Student: The target is the universal stress protein YxiE-like from Neoheterodontei.

Target sequence: MAKEGQRRILIAIDGSESAEYAFDWYIHNMKQPNDYVYGITVPEYSFAGITVGPMADPQALQDEFMSQHKVVEKLCADYTAKLRSAGVKGQVDEYSGNKPGETIVEQAEKLNADHVIMGTRGLTGMKKFFLGSVSNYVVQNCGVPVSVIPKKEQK

Starting binder sequence: SKKKKYAVVPVVLYKNGLPTFEVIYIEKSKLKKSLKELQKKKKEIEKKYPEVLNVYIIPVGEEEKN

The predicted pose of the binder on its target:
């Protein structure tokens, strides 16, 4: 947990190269000695490949959830290791929410973040006409400075 | 049957890594209201029980046409 006097940085993480670029950009260009980083991921668990009905197998649902959750656990562990390697104090946690943008704004307020760092949302290559809908929501609704870091090779 | 029902799976994930869940079937006409009630219950559980890491409300697949 951040202490009084620390600058509180919230970094949104989703397993994409875009999010990783934004995290690395913060490390190399923005970090200060007195920073505390809150890495936040908002996973969207899905049972899309499982038929649910009278014949649904509860074990299959549990196995599928745990499989997806282990990916999220590894993501958090990997970014925690990146913080440690960079000598940056912080924590990386998963948060539940149906809409990632709303969840990020809520946590920025709850954690008293001084600055929010995001990549463009590019995990699936969401290159439709509304590029970065999560980042757009956060920029429009967050009460603190937001830096959206584009990956240069991702045009 | 051609009923418009959605399966929703609330998952309570505990800090020790164990989940609990069940499957809830909701009529499409009541889906929006039922999801709001589930979101309210999610927030209550997350606030009330410190051993709970997160509650996830997961829609399961597309609408299944029975």
């Amino acid at each position: 947990m951040a202490k009084e006097g620390q600058r509180r940085i919230l970094i949104a993480i989703d397993g994409s190269e875009s999010a990783e670029y934004a995290f690395d950009w913060y490390i190399h260009n923005m970090k200060q000695p007195n920073d505390y980083v809150y890495g936040i991921t908002v996973p969207e668990y899905s049972f899309a490949g499982i038929t649910v009905g009278p014949m649904a197998d509860p074990q299959a649902l549990q196995d599928e959830f745990m499989s997806q959750h282990k990916v999220v656990e590894k993501l958090c562990a990997d970014y925690t290791a990146k913080l440690r390697s960079a000598g940056v104090k912080g924590q990386v946690d998963e948060y539940s929410g149906n809409k990632p943008g709303e969840t990020i704004v809520e946590q920025a307020e709850k954690l008293n973040a001084d600055h929010v760092i995001m990549g463009t949302r590019g995990l699936t290559g969401m290159k439709k006409f509304f590029l970065g809908s999560v980042s757009n929501y956060v920029v429009q609704n967050c009460g603190v400075p937001v830096s959206v870091i584009p990956k240069k090779e991702q045009k | 049957s051609k009923k418009k029902k959605y399966a929703v799976v609330p998952v309570v994930l505990y800090k020790n890594g164990l989940p609990t869940f069940e499957v809830i079937y909701i009529e499409k006409s009541k889906l929006k209201k039922s999801l709001k009630e589930l979101q309210k219950k999610k927030k209550e559980i997350e606030k009330k029980y410190p051993e709970v890491l997160n509650v996830y409300i997961i829609p399961v697949g597309e609408e299944e046409k029975n």

All structures and binding effects here are computed by a model rather than measured.

What happens when the binder takes the mutations L53K/E64V?

Tutor: Predicted binding is improved. On the binder's fourth strand, L53 only grazes target E94, whereas the positively charged K53 forms a salt bridge with target D93. Loop position 64 stays at the fringe, trading faint contact with target T51 and G53 for V52. The salt bridge is a plausible cause, but neither mutation is tested alone. This design becomes the parent sequence.

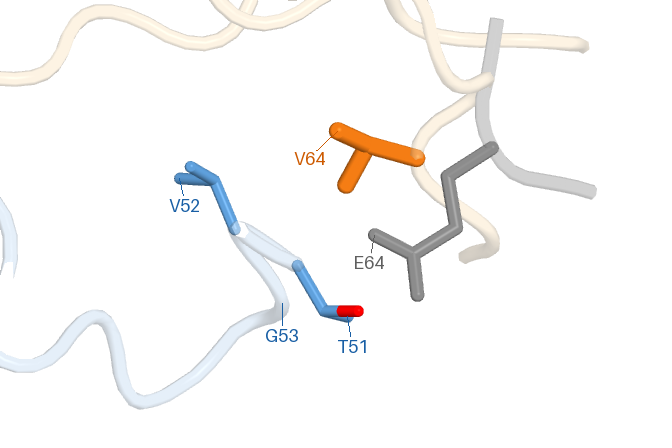
E64V beside target T51, V52 and G53, with the old side chain gray, the new one orange and target residues blue. The close-ups each come from a single predicted structure, whose polar contacts are dashed; the text follows the consensus of the predictions, so the two can differ.

Student: What about N54L/P59I?

Tutor: Computed binding goes down sharply, so the parent sequence stays. Both positions lie on the fourth strand, where N54 hydrogen-bonds to the backbone of target E94 and P59 brushes target F47. Leucine's side chain cannot make that bond, but the design has no reliable predicted placement, and either mutation could be responsible.

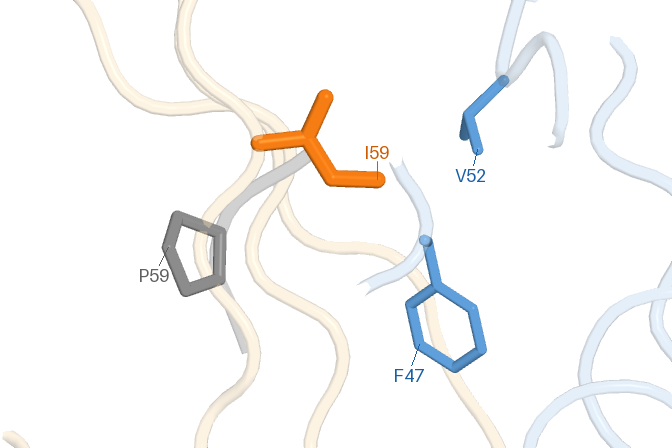
P59I with target F47 and V52, the variant overlaid on the earlier design's pose.

Student: How does V60P/K65L fare?

Tutor: It badly underperforms in silico and is dropped. Of these binder loop residues, V60 rests against target F47 and V52, while K65 has no lasting partner. Proline might distort the loop at this hydrophobic patch, though the model cannot place the design well enough to say.

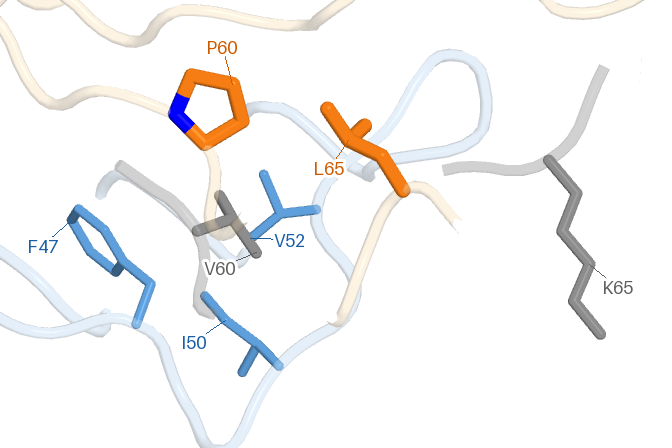
V60P/K65L with target F47, I50 and V52.

Student: And F21V?

Tutor: Predicted binding is weaker, so this parent sequence keeps F21. From the second strand, its ring reaches target L61, Q62 and F65, while valine reaches only L61 and Q62. The binder also shifts: its V9, V11 and Y25 lose packing, and its P10 and V12 gain some. In this setting, the cost may come from that rearrangement.

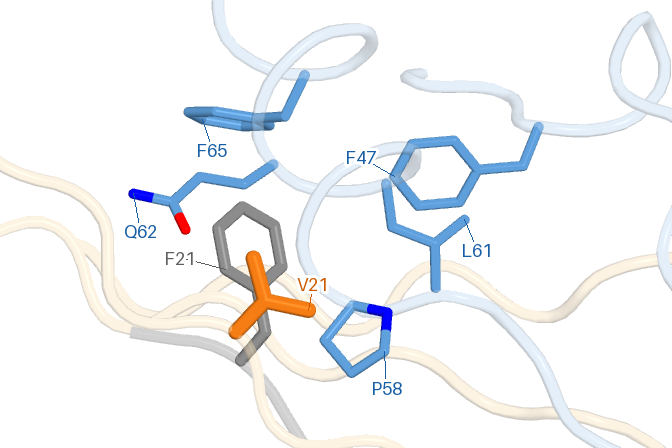
F21V with target F47, P58, L61, Q62 and F65.

Student: What does E46T/E62L do?

Tutor: Predicted binding is reduced, and neither mutation is kept. E46, in the binder's helix, hydrogen-bonds to target S96, a link the shorter threonine loses. In the loop, L62 gains packing against target T51, and binder Y25 gains a bond to the backbone of target A56. These additions may fail to offset the lost link, though the pair leaves the cause open.

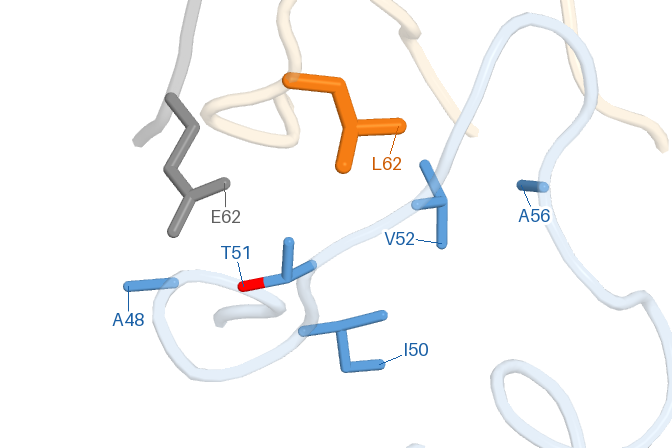
E62L with target A48, I50, T51, V52 and A56.

Student: What about Y25N/I58Y?

Tutor: Predicted binding is far weaker, and the design is set aside. Y25, on the third strand, lies against target V52 and G53 and bonds to the G53 backbone. I58, on the fourth, nestles among target Y45, S46, F47 and F65. Asparagine may be too short or tyrosine too bulky, but there is no dependable model of the complex to decide.

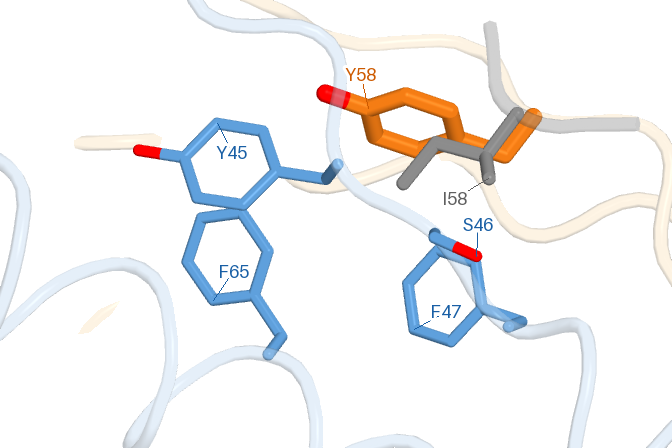
I58Y with target Y45, S46, F47 and F65.

Student: And I58S by itself?

Tutor: Computed binding goes down steeply, so I58 stays. Again the binder's placement is uncertain, but here a single mutation is responsible. Small, polar serine probably cannot fill the space that isoleucine occupies among the target's aromatic rings.

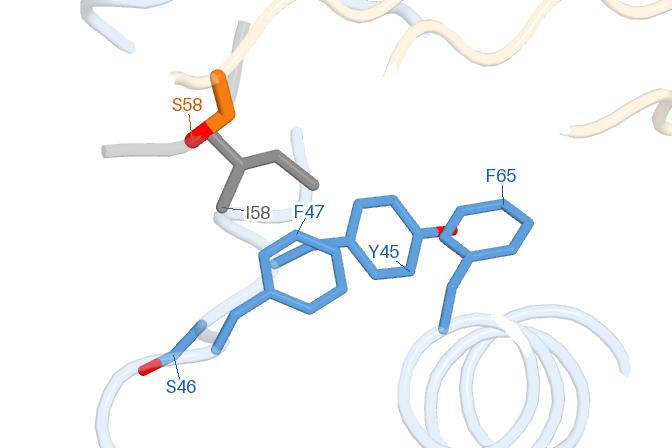
I58S with target Y45, S46, F47 and F65.

Student: How does Y56F compare with the parent sequence?

Tutor: It underperforms in silico by a wide margin and is not kept. On the fourth strand, Y56 contacts target P43, Y45, F65 and S96 and hydrogen-bonds to E94. Phenylalanine retains most of the packing but loses that bond and the P43 contact, while binder F21 slips off target F65. Since only a hydroxyl is removed, its bond likely helps seat the ring.

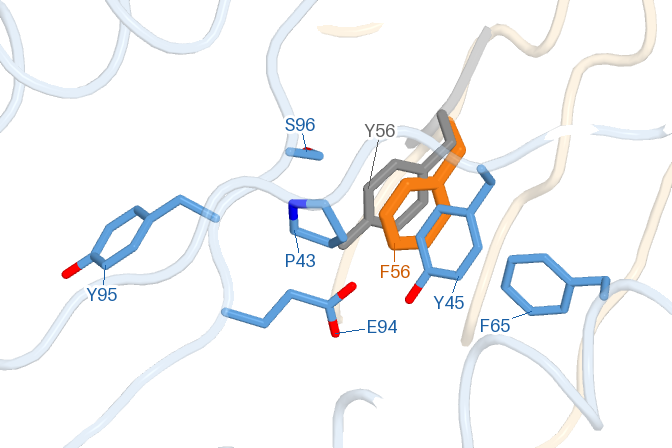
Y56F with target P43, Y45, F65, E94, Y95 and S96.

Student: What happens with Y25L?

Tutor: Predicted binding is reduced, and tyrosine stays. Leucine meets target P54, giving up the packing against V52 and G53 and the bond to the G53 backbone. It seems to fit this target loop less well, though which lost contact matters is unclear.

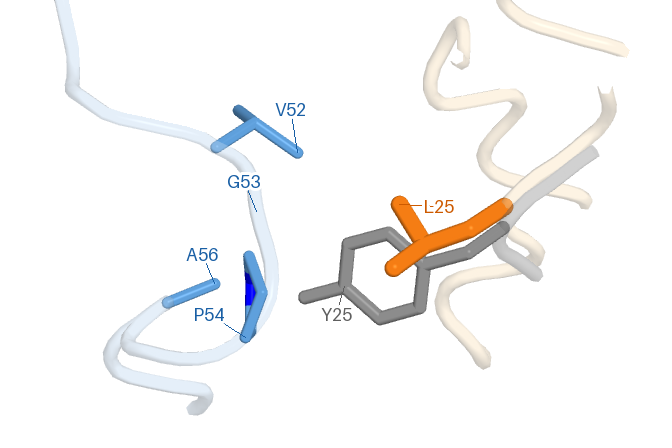
Y25L with target V52, G53, P54 and A56.

Student: What about V23P?

Tutor: Computed binding goes up. In a binder loop, V23 only skims target V52, A56 and L61, whereas proline settles against V52. Binder V11 and F21 gain contact with target F47, and binder L18 with target Q62, although I58 loses target F65. Proline restricts the backbone, which may hold its neighbors in a useful arrangement. V23P joins the parent sequence.

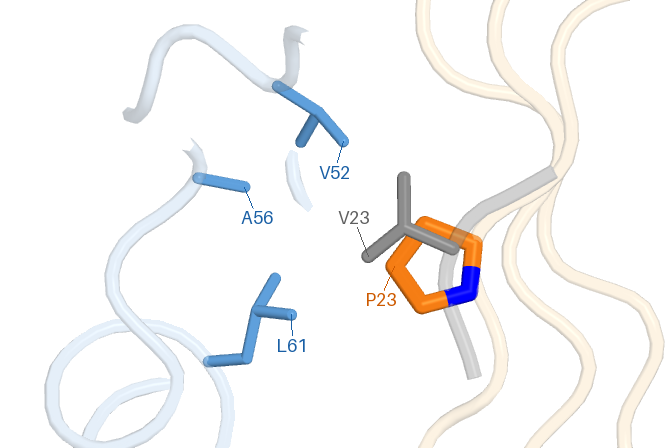
V23P with target V52, A56 and L61.

Student: How does Y56F behave in this parent sequence?

Tutor: Predicted binding is weaker here too, so Y56 remains. The hydrogen bond to target E94 and the contact with target P43 vanish again, and binder K53 loses its salt bridge to target D93. A new bond from binder N54 to target S96 apparently does not compensate.

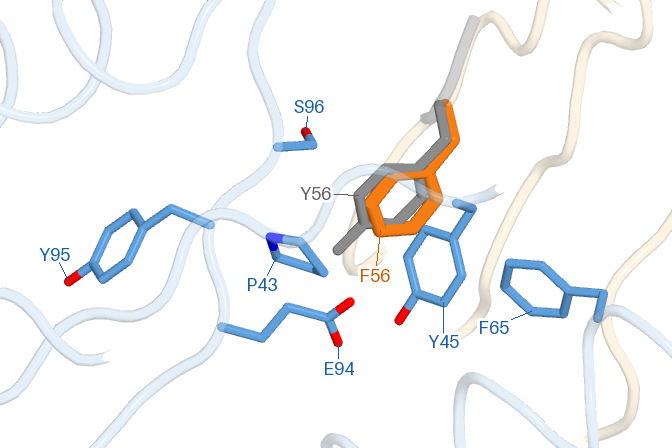
Y56F among target P43, Y45, F65, E94, Y95 and S96.

Student: And P23I?

Tutor: That design underperforms in silico, so proline is retained. Isoleucine leans on target A56 and L61 instead of V52. Binder I58 regains target F65, but binder V11, L13 and L18 lose target F47, F65 and Q62, respectively. Backbone shape may matter more than hydrophobic bulk at this position.

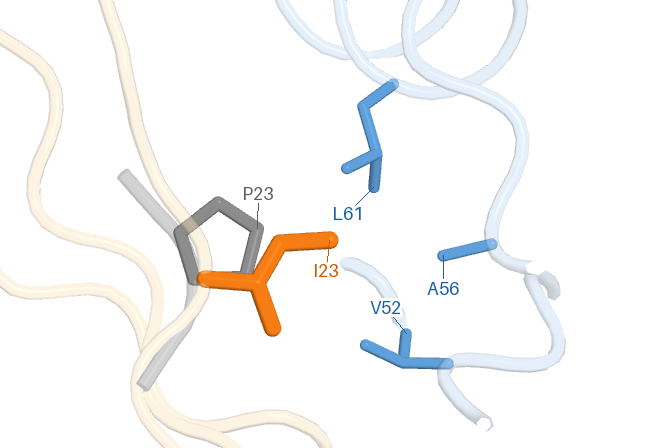
P23I with target V52, A56 and L61.

Student: What does E46N do?

Tutor: Computed binding goes down, and E46 stays. Asparagine scarcely reaches target S96, to which glutamate hydrogen-bonds. Packing is reshuffled elsewhere, and binder Y25 loses its bond to target G53. Together with the threonine design, this suggests that glutamate's reach or charge suits the position.

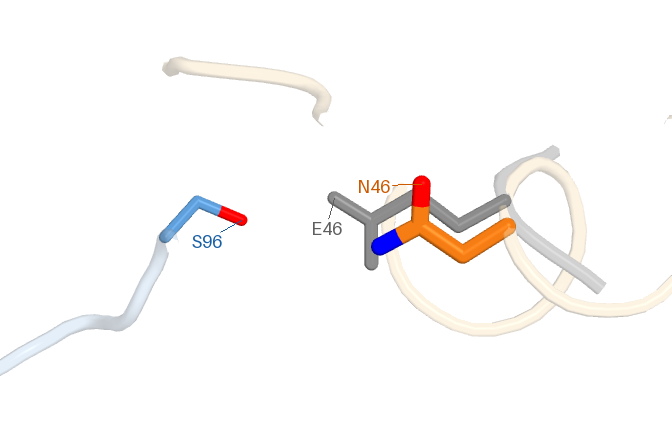
E46N with target S96.

Student: How about F21S/E63H?

Tutor: Predicted binding is essentially unchanged, and the parent sequence stands. Serine gives up the ring's packing against target F47, L61, Q62 and F65. Meanwhile, loop residue 63 goes from glancing contact to a hydrogen bond with the backbone of target V52, and binder P19 gains a backbone hydrogen bond with target Q62. Gains may balance losses, but the mutations' separate effects are unknown.

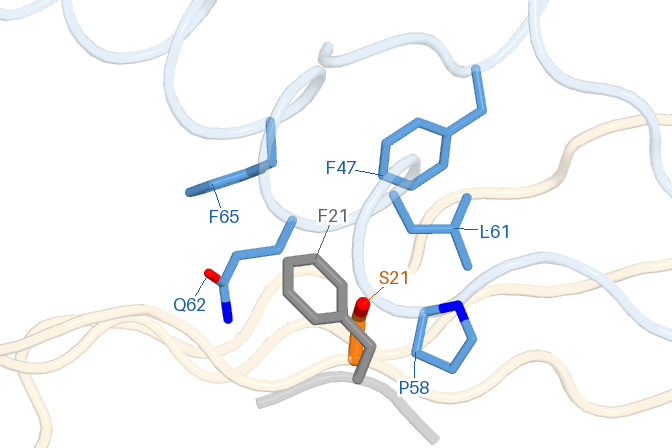
F21S with target F47, P58, L61, Q62 and F65.

Student: What happens with K65W?

Tutor: Computed binding stays about level, so the mutation is not adopted. The loop lysine only brushes target P54, and tryptophan finds no stable partner, although binder I58 regains target F65. A large ring presumably adds little without a surface to cover.

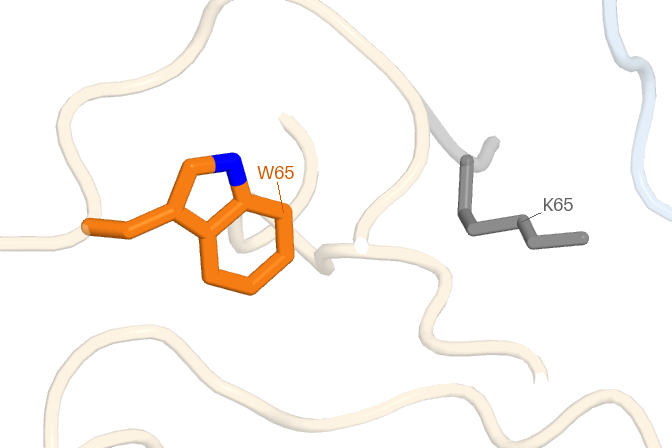
K65W, with the old binder overlaid on the new pose and no target residue near enough to draw.

Student: What does F21V do in the current parent sequence?

Tutor: Predicted binding is stronger, and the mutation is carried forward. Valine keeps target L61 and Q62 while releasing F47 and F65, and binder L13 also loses target F65. As in the serine design, binder P19 gains packing and a backbone hydrogen bond with target Q62, so a smaller residue may let that loop approach. The parent sequence in which F21V underperforms in silico differs only at position 23, so the predicted benefit depends on P23.

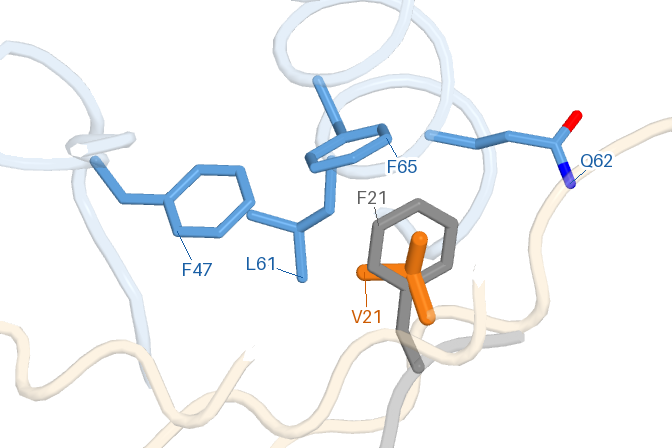
F21V with target F47, L61, Q62 and F65.

Student: And Y25I?

Tutor: Predicted binding is about the same, and Y25 is retained. Isoleucine still touches target G53 but loses V52, P54 and the backbone hydrogen bond, while binder E63 picks up target P54. That bond therefore seems dispensable here. The contacts do not clearly explain why leucine fares differently in the earlier parent sequence.

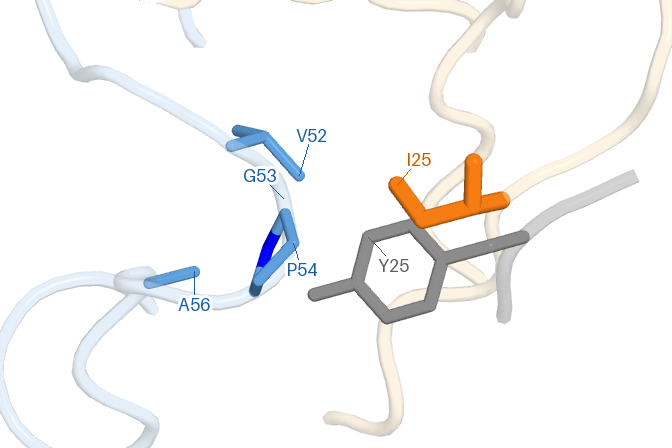
Y25I with target V52, G53, P54 and A56.

Student: What about V21E?

Tutor: Predicted binding is greatly reduced, so valine stays. Glutamate loses the hold on target L61 and Q62. Binder L18 and P19 also let go of Q62, with L18 moving to target F65 and M66. A charge is probably poorly tolerated beside this largely hydrophobic helix face.

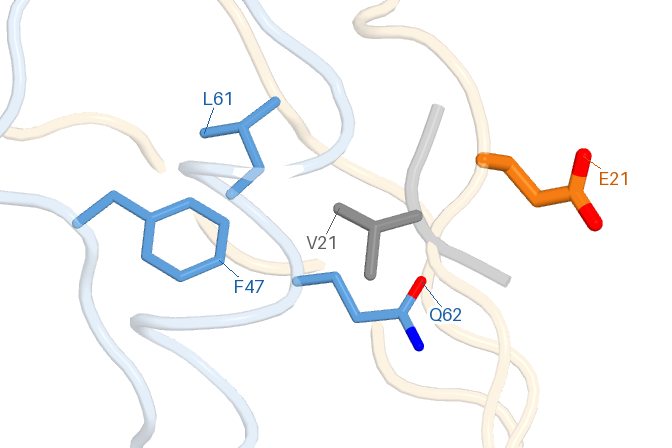
V21E with target F47, L61 and Q62.

Student: How does K65L fare alone?

Tutor: Computed binding is practically unchanged, and the mutation is not kept. Leucine reaches target P54 where lysine has no regular contact, while binder Y25 loses target V52. This points toward V60P as the trouble in V60P/K65L, although the parent sequences differ.

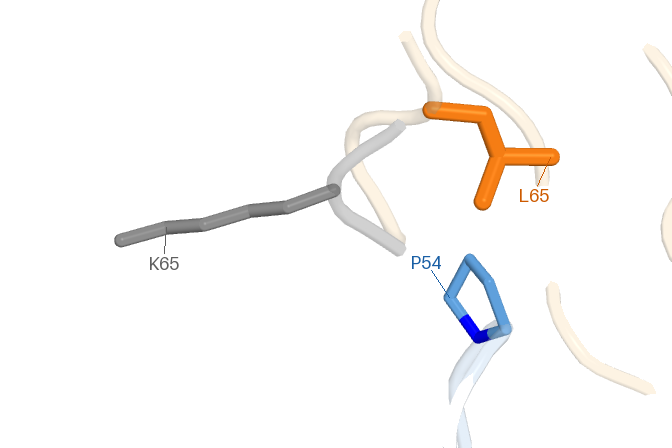
K65L with target P54, the old binder overlaid on the new pose.

Student: Which design is best overall?

Tutor: The one carrying F21V/V23P/L53K/E64V. Its predicted binding is far stronger than the starting binder's, and its interface is modelled with confidence.

Its sequence is: SKKKKYAVVPVVLYKNGLPTVEPIYIEKSKLKKSLKELQKKKKEIEKKYPEVKNVYIIPVGEEVKN

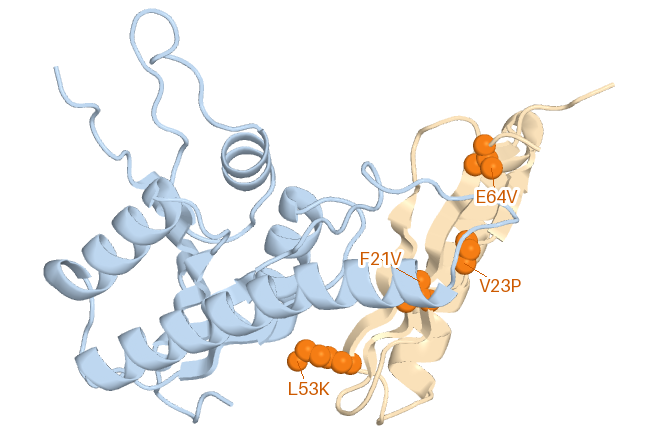
The whole final complex, with the target pale blue, the binder pale orange and side chains that differ from the start as orange spheres.

Student: So what does this target want from a binder?

Tutor: The predictions favor hydrophobic packing beside a set of well-placed polar links. Binder V9, V11, I58 and V60 cover the patch formed by target Y45, F47, V52 and F65, with isoleucine preferred at 58. Along target D93 to S96, the favored design offers a positive charge at 53, hydrogen bonds from K42, E46, N54 and the V55 backbone, and both the ring and hydroxyl of Y56. Near target L61 and Q62, the predictions favor small, nonpolar valine at binder position 21, provided proline occupies 23.

They disfavor serine at binder position 58, phenylalanine at 56, a shorter side chain at 46 and a negative charge at 21. Proline at 60 is suspect, position 25 gives mixed results, and hydrophobic bulk at 65 brings no predicted gain.